Client: My starting design is an antibody Fv against nucleoside 2-deoxyribosyltransferase from Methanosarcinales. How does it sit?

Target: MPNLIDDVLGYEVEKEIEWFRQELHLLILGAYRPENAKKRLERLRNCLIERGYSNTYLVADYPDNNKSDEDWNIYWERKSNELMLHSDLNLFIFFANCSNEGITDELAHFCSEIRKFPGCYVICEDSYVGNISTRIKAKVMRCTLANTEVEDGNDAELCDAAYAFAEMMIVRHVKNL

Starting design: VH: QVQLVQSGAEVKKPGSSVKVSCKASGGIFNIRAISWVRQAPGQGLEWMGWIIFVPGPTNYAQKFQGRVIITADESSNTAYMELNSLKSEDTAVYYCAKVRMNVDIEKKKVILSPMYIWGQGTMVTVSS VL: DIVLTQTPLSLPVSLGDQASISCRSSQSFVDSGGNDLLHWYLQKPGQSPKLLIYKASNRFSGVPDRFSGSGSGTDFTLKISRVEAEDLGVYFCSQSDDDNRFTFGAGTKLELK

Predicted complex (target, then binder):
């Protein structure tokens, strides 16, 4: 595959850019149920890692630090919010035929409370697009860096879209050189 | 390119405290983690501690536990190192350094290393 | 706690010589990918330390290919194939443990004969 960064900046800068791809922390947010949904998120993570973004994670990949008497749902919400703030880029994945209430809440929190540079990207499967509430659509339009739609179940297209979004962050970094 | 700029040199009396700042600028990525290292004149490097900016956990070398406080202000990309109860042997150049962070997914633990961008250093002199 | 022993502590050379610096750790630390968490830094006179080699053998960006790192487990070596004047200074190895605590070796001063 041609490397857009190489085409813009030449070969000598390529090695520095490889380091920066590894520095970019991507957080993938999406439904873990049904189990196949979580497996698709894991395949997306692995695809991005294979393409040089070695710090791509799900919330579940990070170690837990909950207290023994802390409610798990409250803890998970706190963990997710902290990781969204910690990460350079948040990828919100809306799969068809999943309950996307959790990631909808996470996206709303990002848009209202976090709203930091860098921002977030949204990838939505075609069949789910009509189910997004008008309130959330308005927030997505105001706070995301980019959003796109992919064919239901198409993991290759999903990875390509996520990769393109991550490469946009690298282009921003290069402009600061 | 990310640069770490530290506060200026300080002269302190024994028993007092010093607070050194380390401000990151010039990058678009979150700073993530900062480590502090000191070097007494003519001596080697001595690790003091680190902080992860969000959510703020710290780890201190045993030698400094109880005397060092490392903090961070994520909104200003600034880390601070405060060393209390200064002694003459605390005379040193104090460095901050940006640390690479990753998660070992199999072990489900954070890994911090290497230190790959260093501040210019802050000379702290402790004398009567 | 980790102990890193560097040898030699002083290494006098002529320009163009090959140089070799050893770092022995009291304990091995690797990640799940098998990478040793052992790094090499150079501190030139009057400057901050700079990363040369990370994870035992990977050259950092901008580091000339005359520098190479090798070793695994507890025994590590930094080699310079042909020493240049800009390579003079103090070389430190460093390791992080399972709690992300860092240790530095005592340093090796590379200097002209």
């Amino acid at each position: 595959m041609p490397n857009l960064i190489d085409d813009v900046l030449g070969y000598e800068v390529e090695k520095e850019i490889e380091w920066f791809r590894q520095e970019l922390h991507l957080l993938i947010l999406g439904a873990y149920r049904p189990e196949n949904a979580k497996k698709r998120l894991e395949r997306l993570r692995n695809c991005l890692i294979e393409r040089g973004y070695s710090n791509t994670y799900l919330v579940a990949d990070y170690p837990d630090n909950n207290k023994s008497d802390e409610d798990w749902n409250i803890y998970w919400e706190r963990k997710s919010n902290e990781l969204m703030l910690h990460s350079d880029l948040n990828l919100f994945i809306f799969f068809a035929n999943c309950s996307n209430e959790g990631i909808t809440d996470e996206l709303a929190h990002f848009c209202s409370e976090i709203r930091k540079f860098p921002g977030c990207y949204v990838i939505c499967e075609d069949s789910y697009v009509g189910n997004i509430s008008t309130r959330i659509k308005a927030k997505v339009m105001r706070c995301t860096l980019a959003n796109t739609e992919v064919e239901d179940g198409n993991d290759a297209e999903l990875c390509d879209a996520a990769y393109a979004f991550a490469e946009m962050m690298i282009v921003r970094h290069v402009k600061n050189l | 390119q990310v640069q770490l700029v530290q506060s200026g040199a300080e002269v302190k009396k024994p028993g007092s405290s010093v607070k050194v700042s380390c401000k990151a600028s010039g990058g678009i990525f979150n700073i993530r983690a900062i480590s502090w290292v000191r070097q007494a004149p003519g001596q080697g490097l001595e690790w003091m501690g680190w902080i992860i900016f969000v959510p703020g956990p710290t780890n201190y070398a045993q030698k400094f536990q109880g005397r060092v406080i490392i903090t961070a202000d994520e909104s200003s990309n600034t880390a601070y190192m405060e060393l209390n109860s200064l002694k003459s042997e605390d005379t040193a150049v104090y460095y901050c350094a940006k640390v690479r962070m990753n998660v070992d997914i199999e072990k489900k633990k954070v890994i911090l290393s290497p230190m790959y961008i260093w501040g210019q250093g802050t000379m702290v002199t402790v004398s009567s | 706690d980790i102990v890193l022993t560097q040898t030699p502590l002083s290494l006098p050379v002529s320009l163009g010589d090959q140089a070799s610096i050893s770092c022995r750790s009291s304990q091995s630390f690797v990640d799940s990918g098998g990478n040793d968490l052992l790094h090499w830094y150079l501190q030139k006179p009057g400057q901050s330390p700079k990363l040369l080699i990370y994870k035992a053998s990977n050259r950092f960006s901008g580091v000339p290919d005359r520098f190479s790192g090798s070793g695994s487990g507890t025994d590590f070596t930094l080699k310079i194939s042909r020493v240049e004047a800009e390579d003079l200074g103090v070389y430190f190895c460093s390791q992080s443990d399972d709690d992300n605590r860092f240790t530095f070796g005592a340093g090796t001063k590379l200097e002209l004969k």

Consultant: The structures and binding effects are all predictions and may be mistaken. Numbering runs sequentially along each chain. Heavy-chain N30 and R32 hydrogen-bond to the target backbone around H86, while CDR-H3 reaches from target W19 and E23 across to Y57 and P63. Light-chain Y54 and F60 also rest against target W19.

Client: Do heavy-chain Y116E and light-chain Y54S push affinity up or down?

Consultant: Far down, by prediction. Both tyrosines lean on target W19, and Y116 hydrogen-bonds to target E23. Serine loses contact, glutamate puts a like charge beside E23, and the binder shifts. The starting design remains the current lead.

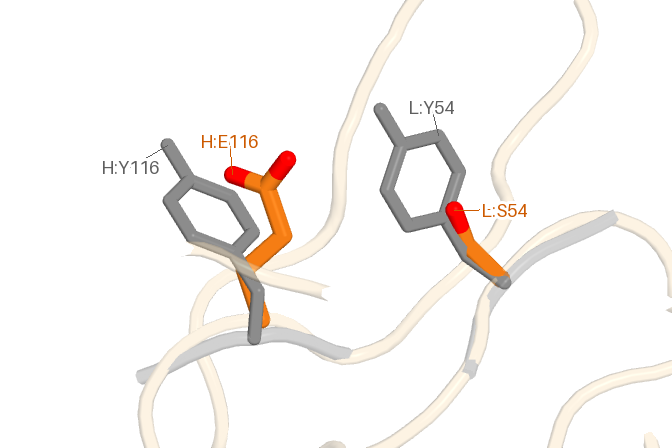
Heavy-chain Y116E and light-chain Y54S, with old side chains gray and new ones orange; target residues, blue elsewhere, are too distant to draw. Here and below, any dashes link polar atoms that lie close in one sampled model; a bond that most other predictions lack is treated as absent in the text.

Client: Should heavy-chain R32K with V103A be considered a gain-of-binding variant?

Consultant: No, it is predicted to lose heavily, with no reliable placement. R32 pairs with target D88 and hydrogen-bonds to target E23, H25 and H86, a network lysine may struggle to reproduce. Alanine also offers target Y57 and Y62 less surface.

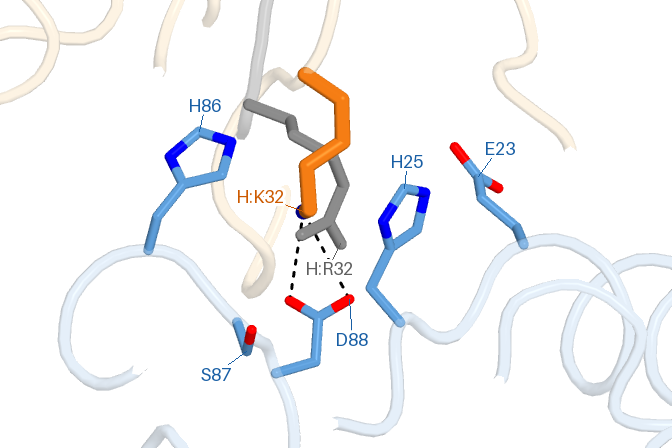
Heavy-chain R32K beside target E23, H25, H86 and D88.

Client: What would you expect from heavy-chain V54P and V103I with light-chain F60H?

Consultant: Probably much weaker binding, and the binder's position becomes uncertain. In the current lead, V54 nestles against target E82, L85 and H86. Proline may distort that loop, but the other swaps also alter contact residues.

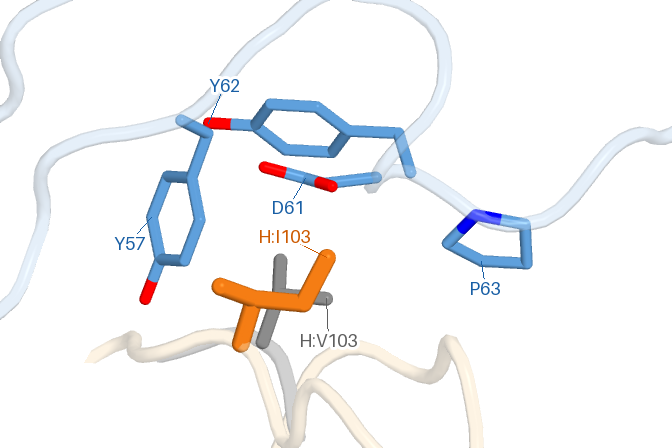
Heavy-chain V103I on the earlier pose, near target Y57, Y62 and P63.

Client: With heavy-chain N102S and light-chain Y54Q and F60M, does the binder become less sticky?

Consultant: Yes, far less in the prediction. Position 102 only grazes the target either way, but both light-chain replacements let go of target W19, which seems to favor aromatic neighbors. The binder shifts, breaking hydrogen bonds from heavy-chain N30.

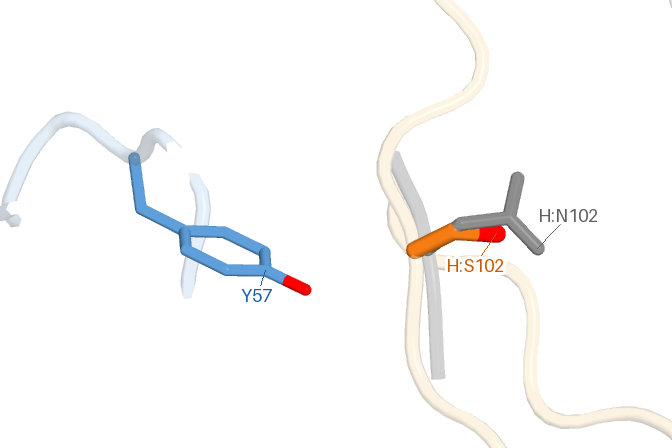
Heavy-chain N102S near target Y57.

Client: Will the target be bound less tightly after heavy-chain K98R and Y116D with light-chain Y54F?

Consultant: Yes, less tightly, as modelled. K98's salt bridge and Y116's hydrogen bond to target E23 vanish, and neither D116 nor F54 holds target W19. Even the conservative replacements lose contact as the binder moves.

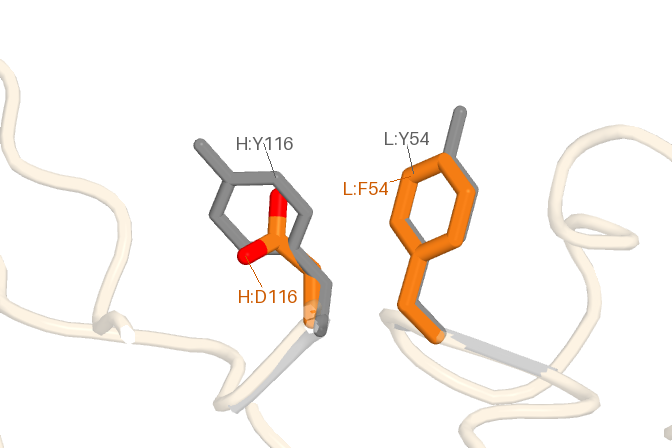
Heavy-chain Y116D and light-chain Y54F, with no target residue near enough to draw.

Client: Do heavy-chain I52L and I105V make a better binder?

Consultant: No, a much worse one is predicted. Position 52 has no lasting contact either way. The shorter V105 keeps target Y57 and D61 but loses R45, and some CDR-H2 packing slips. These modest changes don't fully explain the drop.

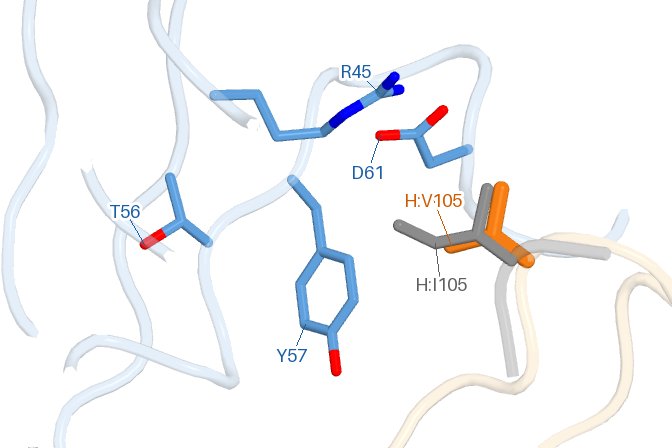
Heavy-chain I105V beside target R45, Y57 and D61.

Client: Which way do heavy-chain I105F and Y116I move affinity?

Consultant: Sharply down in the prediction, with no dependable binding arrangement. Phenylalanine may crowd the site between target R45, Y57 and D61, while isoleucine lacks the hydroxyl that bonds to target E23.

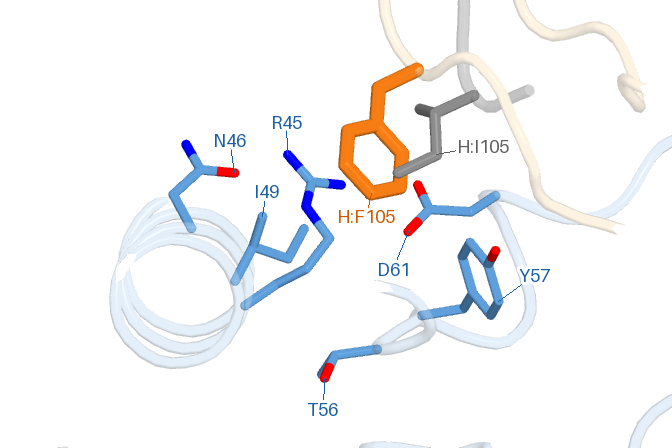
Heavy-chain I105F near target R45, Y57 and D61.

Client: Does heavy-chain M101S with V103W count as a gain?

Consultant: No, a large predicted loss. Serine gives up methionine's packing against target H25 and H86. Tryptophan leaves target Y57 and lies against D61, Y62 and P63, while CDR-H2 loses its hold on target E82. The extra bulk may displace the binder.

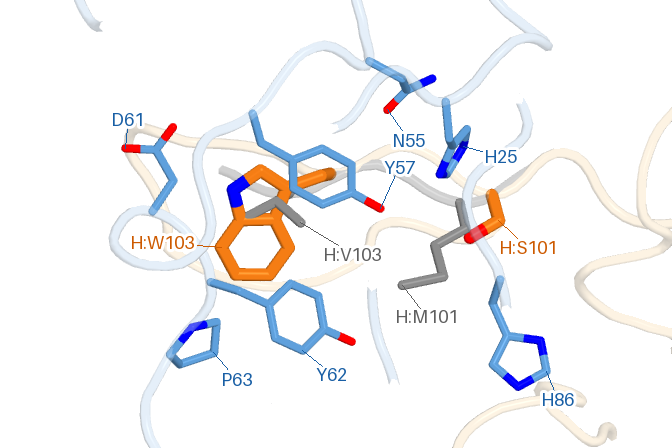
Heavy-chain V103W and M101S among target H25, Y57, Y62 and H86.

Client: What should heavy-chain I28V, R32N and Y116K do to binding, if anything?

Consultant: Probably weaken it greatly; no trustworthy complex emerges. Asparagine cannot replace R32's salt bridge to target D88, lysine removes the ring beside target W19, and valine offers target H173 less surface. Their shares are unknown.

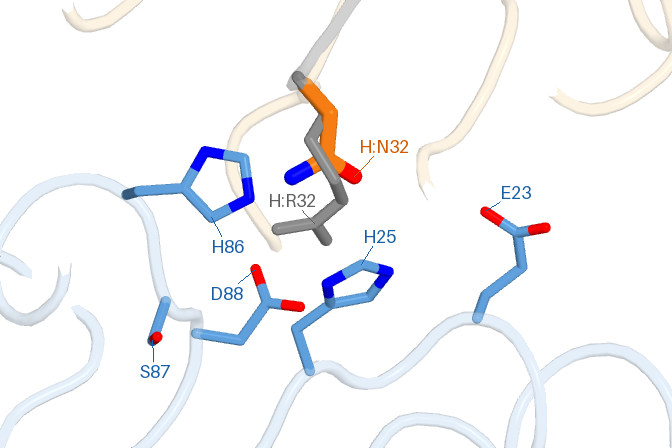
Heavy-chain R32N on the earlier pose, near target E23, H25, H86 and D88.

Client: Is the design with heavy-chain I28E and V54I and light-chain F60Y less sticky?

Consultant: No, it is predicted to be about equally sticky. E28 lets go of target H173, I54 keeps target E82 and L85 but not H86, and Y60 preserves a ring against target W19. Small effects could be cancelling, and the starting design stays the current lead.

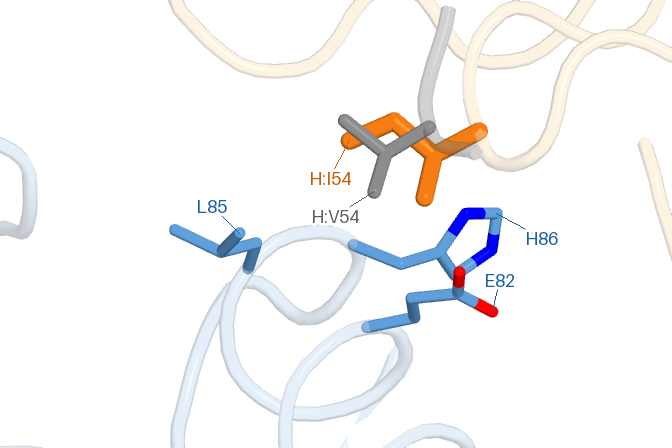
Heavy-chain V54I beside target E82, L85 and H86.

Client: Is the target held less tightly after heavy-chain N30I and V103K?

Consultant: Yes, far less by prediction, and no placement is convincing. Isoleucine cannot make N30's side-chain hydrogen bonds to the backbone of target L85, H86 and S87. Lysine also brings charge against target Y57 and Y62.

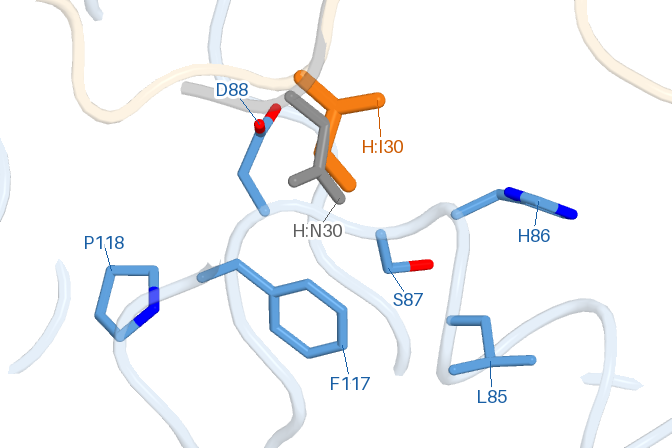
Heavy-chain N30I near target L85, H86, S87 and D88.

Client: Do heavy-chain R32P, K108H and K109R improve the binder?

Consultant: No, it is predicted to be far worse. Proline merely touches target H25, losing arginine's polar network, and the binder shifts. The lysines only brush the loop around target P63, so I suspect position 32, though it isn't isolated.

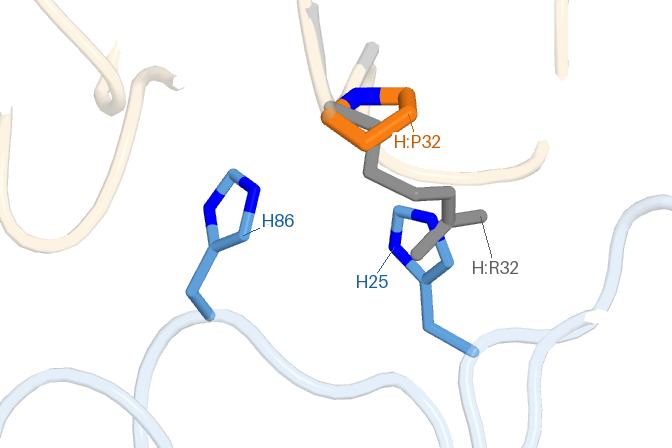
Heavy-chain R32P beside target H25 and H86.

Client: Does affinity rise or fall with heavy-chain R32Y and light-chain F60L?

Consultant: It falls, as computed. Tyrosine hydrogen-bonds to target H86 and D88 but cannot form the salt bridge, and leucine loses target W19. The binder shifts, and heavy-chain N30 loses its bonds to target L85 and S87.

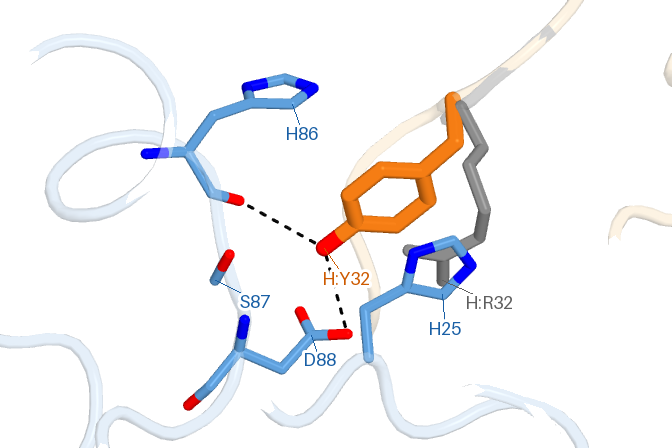
Heavy-chain R32Y among target H25, H86, S87 and D88.

Client: Is heavy-chain V54I with N102Q a gain-of-binding variant?

Consultant: Yes, it gains predicted binding and becomes the current lead. I54 retains valine's packing and adds a backbone hydrogen bond to target H86. Q102 only skims target N55, but neighboring heavy-chain V103 moves its backbone bond from target Y57 to N55. V54I appeared earlier in a neutral combination, so neither swap earns sole credit.

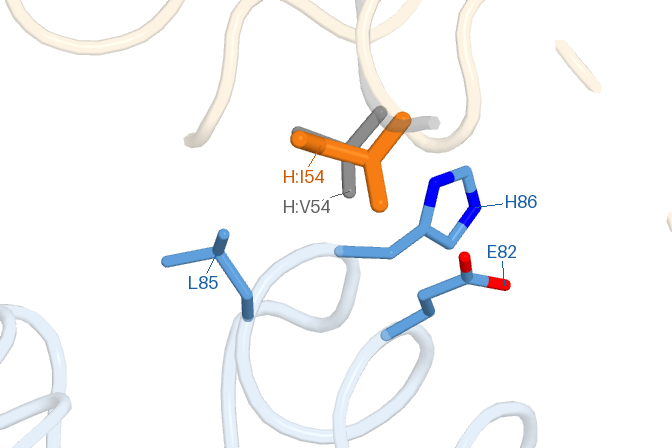
Heavy-chain V54I against target E82, L85 and H86.

Client: What do you expect from adding heavy-chain P57E and V103I?

Consultant: Probably little change in binding, so neither is kept. Position 57 stays clear of the target. I103 adds contact with target H25 while retaining Y57 and Y62, but heavy-chain I54 loses its new bond. Isoleucine appears to fit here, hinting that its companion swaps caused the earlier loss.

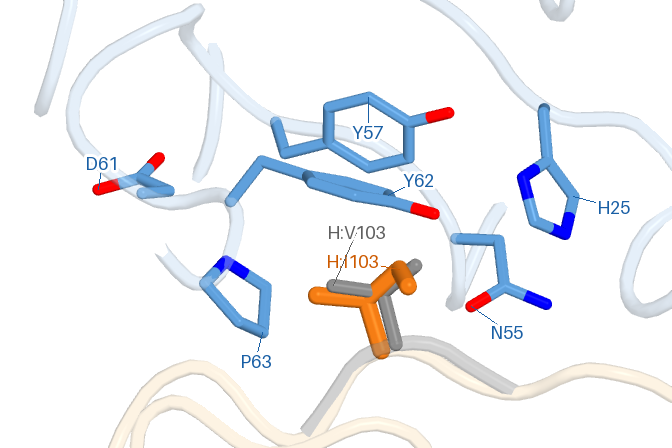
Heavy-chain V103I among target H25, N55, Y57 and Y62.

Client: Do heavy-chain R100I and K108I with light-chain Y54W make the current lead less sticky?

Consultant: Yes, much less by prediction, without a credible docking position. Isoleucines cannot supply R100's salt bridge to target E23 or K108's to target D64, and tryptophan may crowd target W19. The cause remains unresolved.

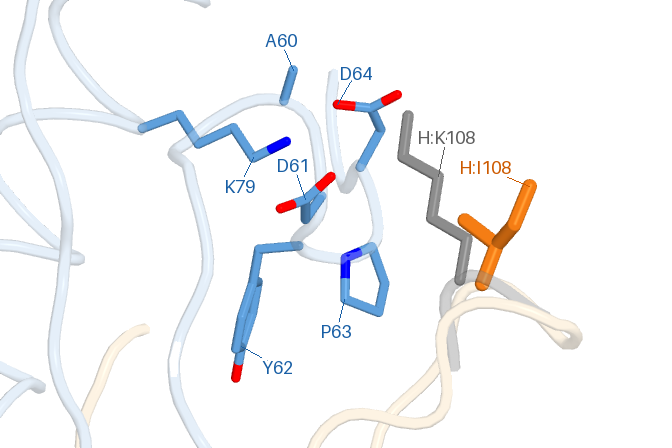
Heavy-chain K108I on the earlier pose, near target D61, P63, D64 and K79.

Client: Will the target be bound less tightly after heavy-chain R100L, M101E and K108N?

Consultant: No, more tightly, as modelled, and these swaps are kept. L100 trades arginine's polar bonds for packing against target W19 and E23. E101 retains its backbone bonds to target H25 and N55 and adds hydrogen bonds to target Y62 and H86. N108 largely withdraws, losing the salt bridge to target D64 but also a like-charge encounter with target K79. So the salt bridges from positions 100 and 108 seem dispensable in this combination, though no swap can be credited alone.

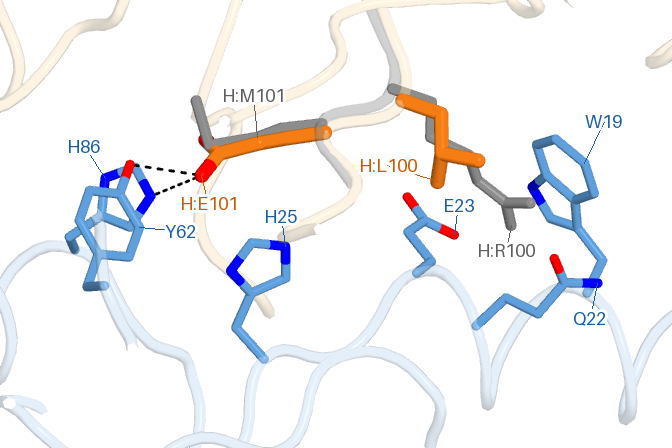
Heavy-chain M101E and R100L among target W19, E23, H25, Y62 and H86.

Client: Which design is best overall, and what does this target want?

Consultant: That last one, carrying heavy-chain V54I, R100L, M101E, N102Q and K108N. It is predicted to bind far better than the start, with a confidently modelled interface.

Final design: VH: QVQLVQSGAEVKKPGSSVKVSCKASGGIFNIRAISWVRQAPGQGLEWMGWIIFIPGPTNYAQKFQGRVIITADESSNTAYMELNSLKSEDTAVYYCAKVLEQVDIEKNKVILSPMYIWGQGTMVTVSS VL: DIVLTQTPLSLPVSLGDQASISCRSSQSFVDSGGNDLLHWYLQKPGQSPKLLIYKASNRFSGVPDRFSGSGSGTDFTLKISRVEAEDLGVYFCSQSDDDNRFTFGAGTKLELK

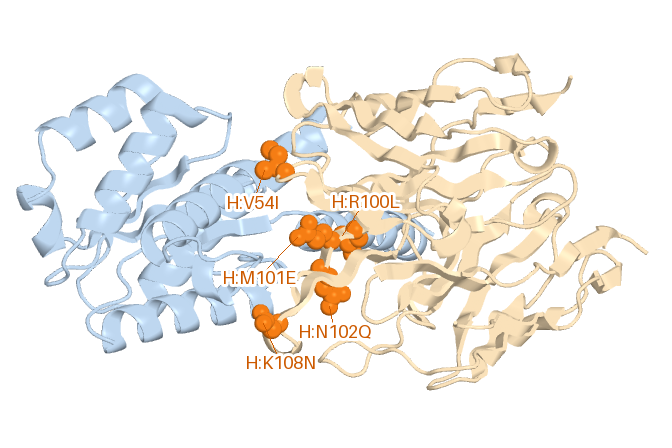
The final complex, with the target pale blue, the binder pale orange and changed side chains as orange spheres.

The predictions favor keeping heavy-chain N30 and R32 as polar anchors on the target's L85 to D88 loop. Target W19 seems to want aromatic partners at heavy-chain 116 and light-chain 54 and 60, while target E23 pairs with heavy-chain K98 and the hydroxyl of Y116.

Elsewhere on the heavy chain, they favor branched, nonpolar side chains: isoleucine at 54 against target E82 and L85, valine or isoleucine at 103 against target Y57 and Y62, and isoleucine at 105. Leucine at 100 and glutamate at 101 are favored together with asparagine at 108.

Since every design combines swaps, the cautions are inferences: avoid acids at heavy-chain 116, prolines at heavy-chain 32 or 54, large rings at heavy-chain 103 or 105, and stripping the aromatics from around target W19.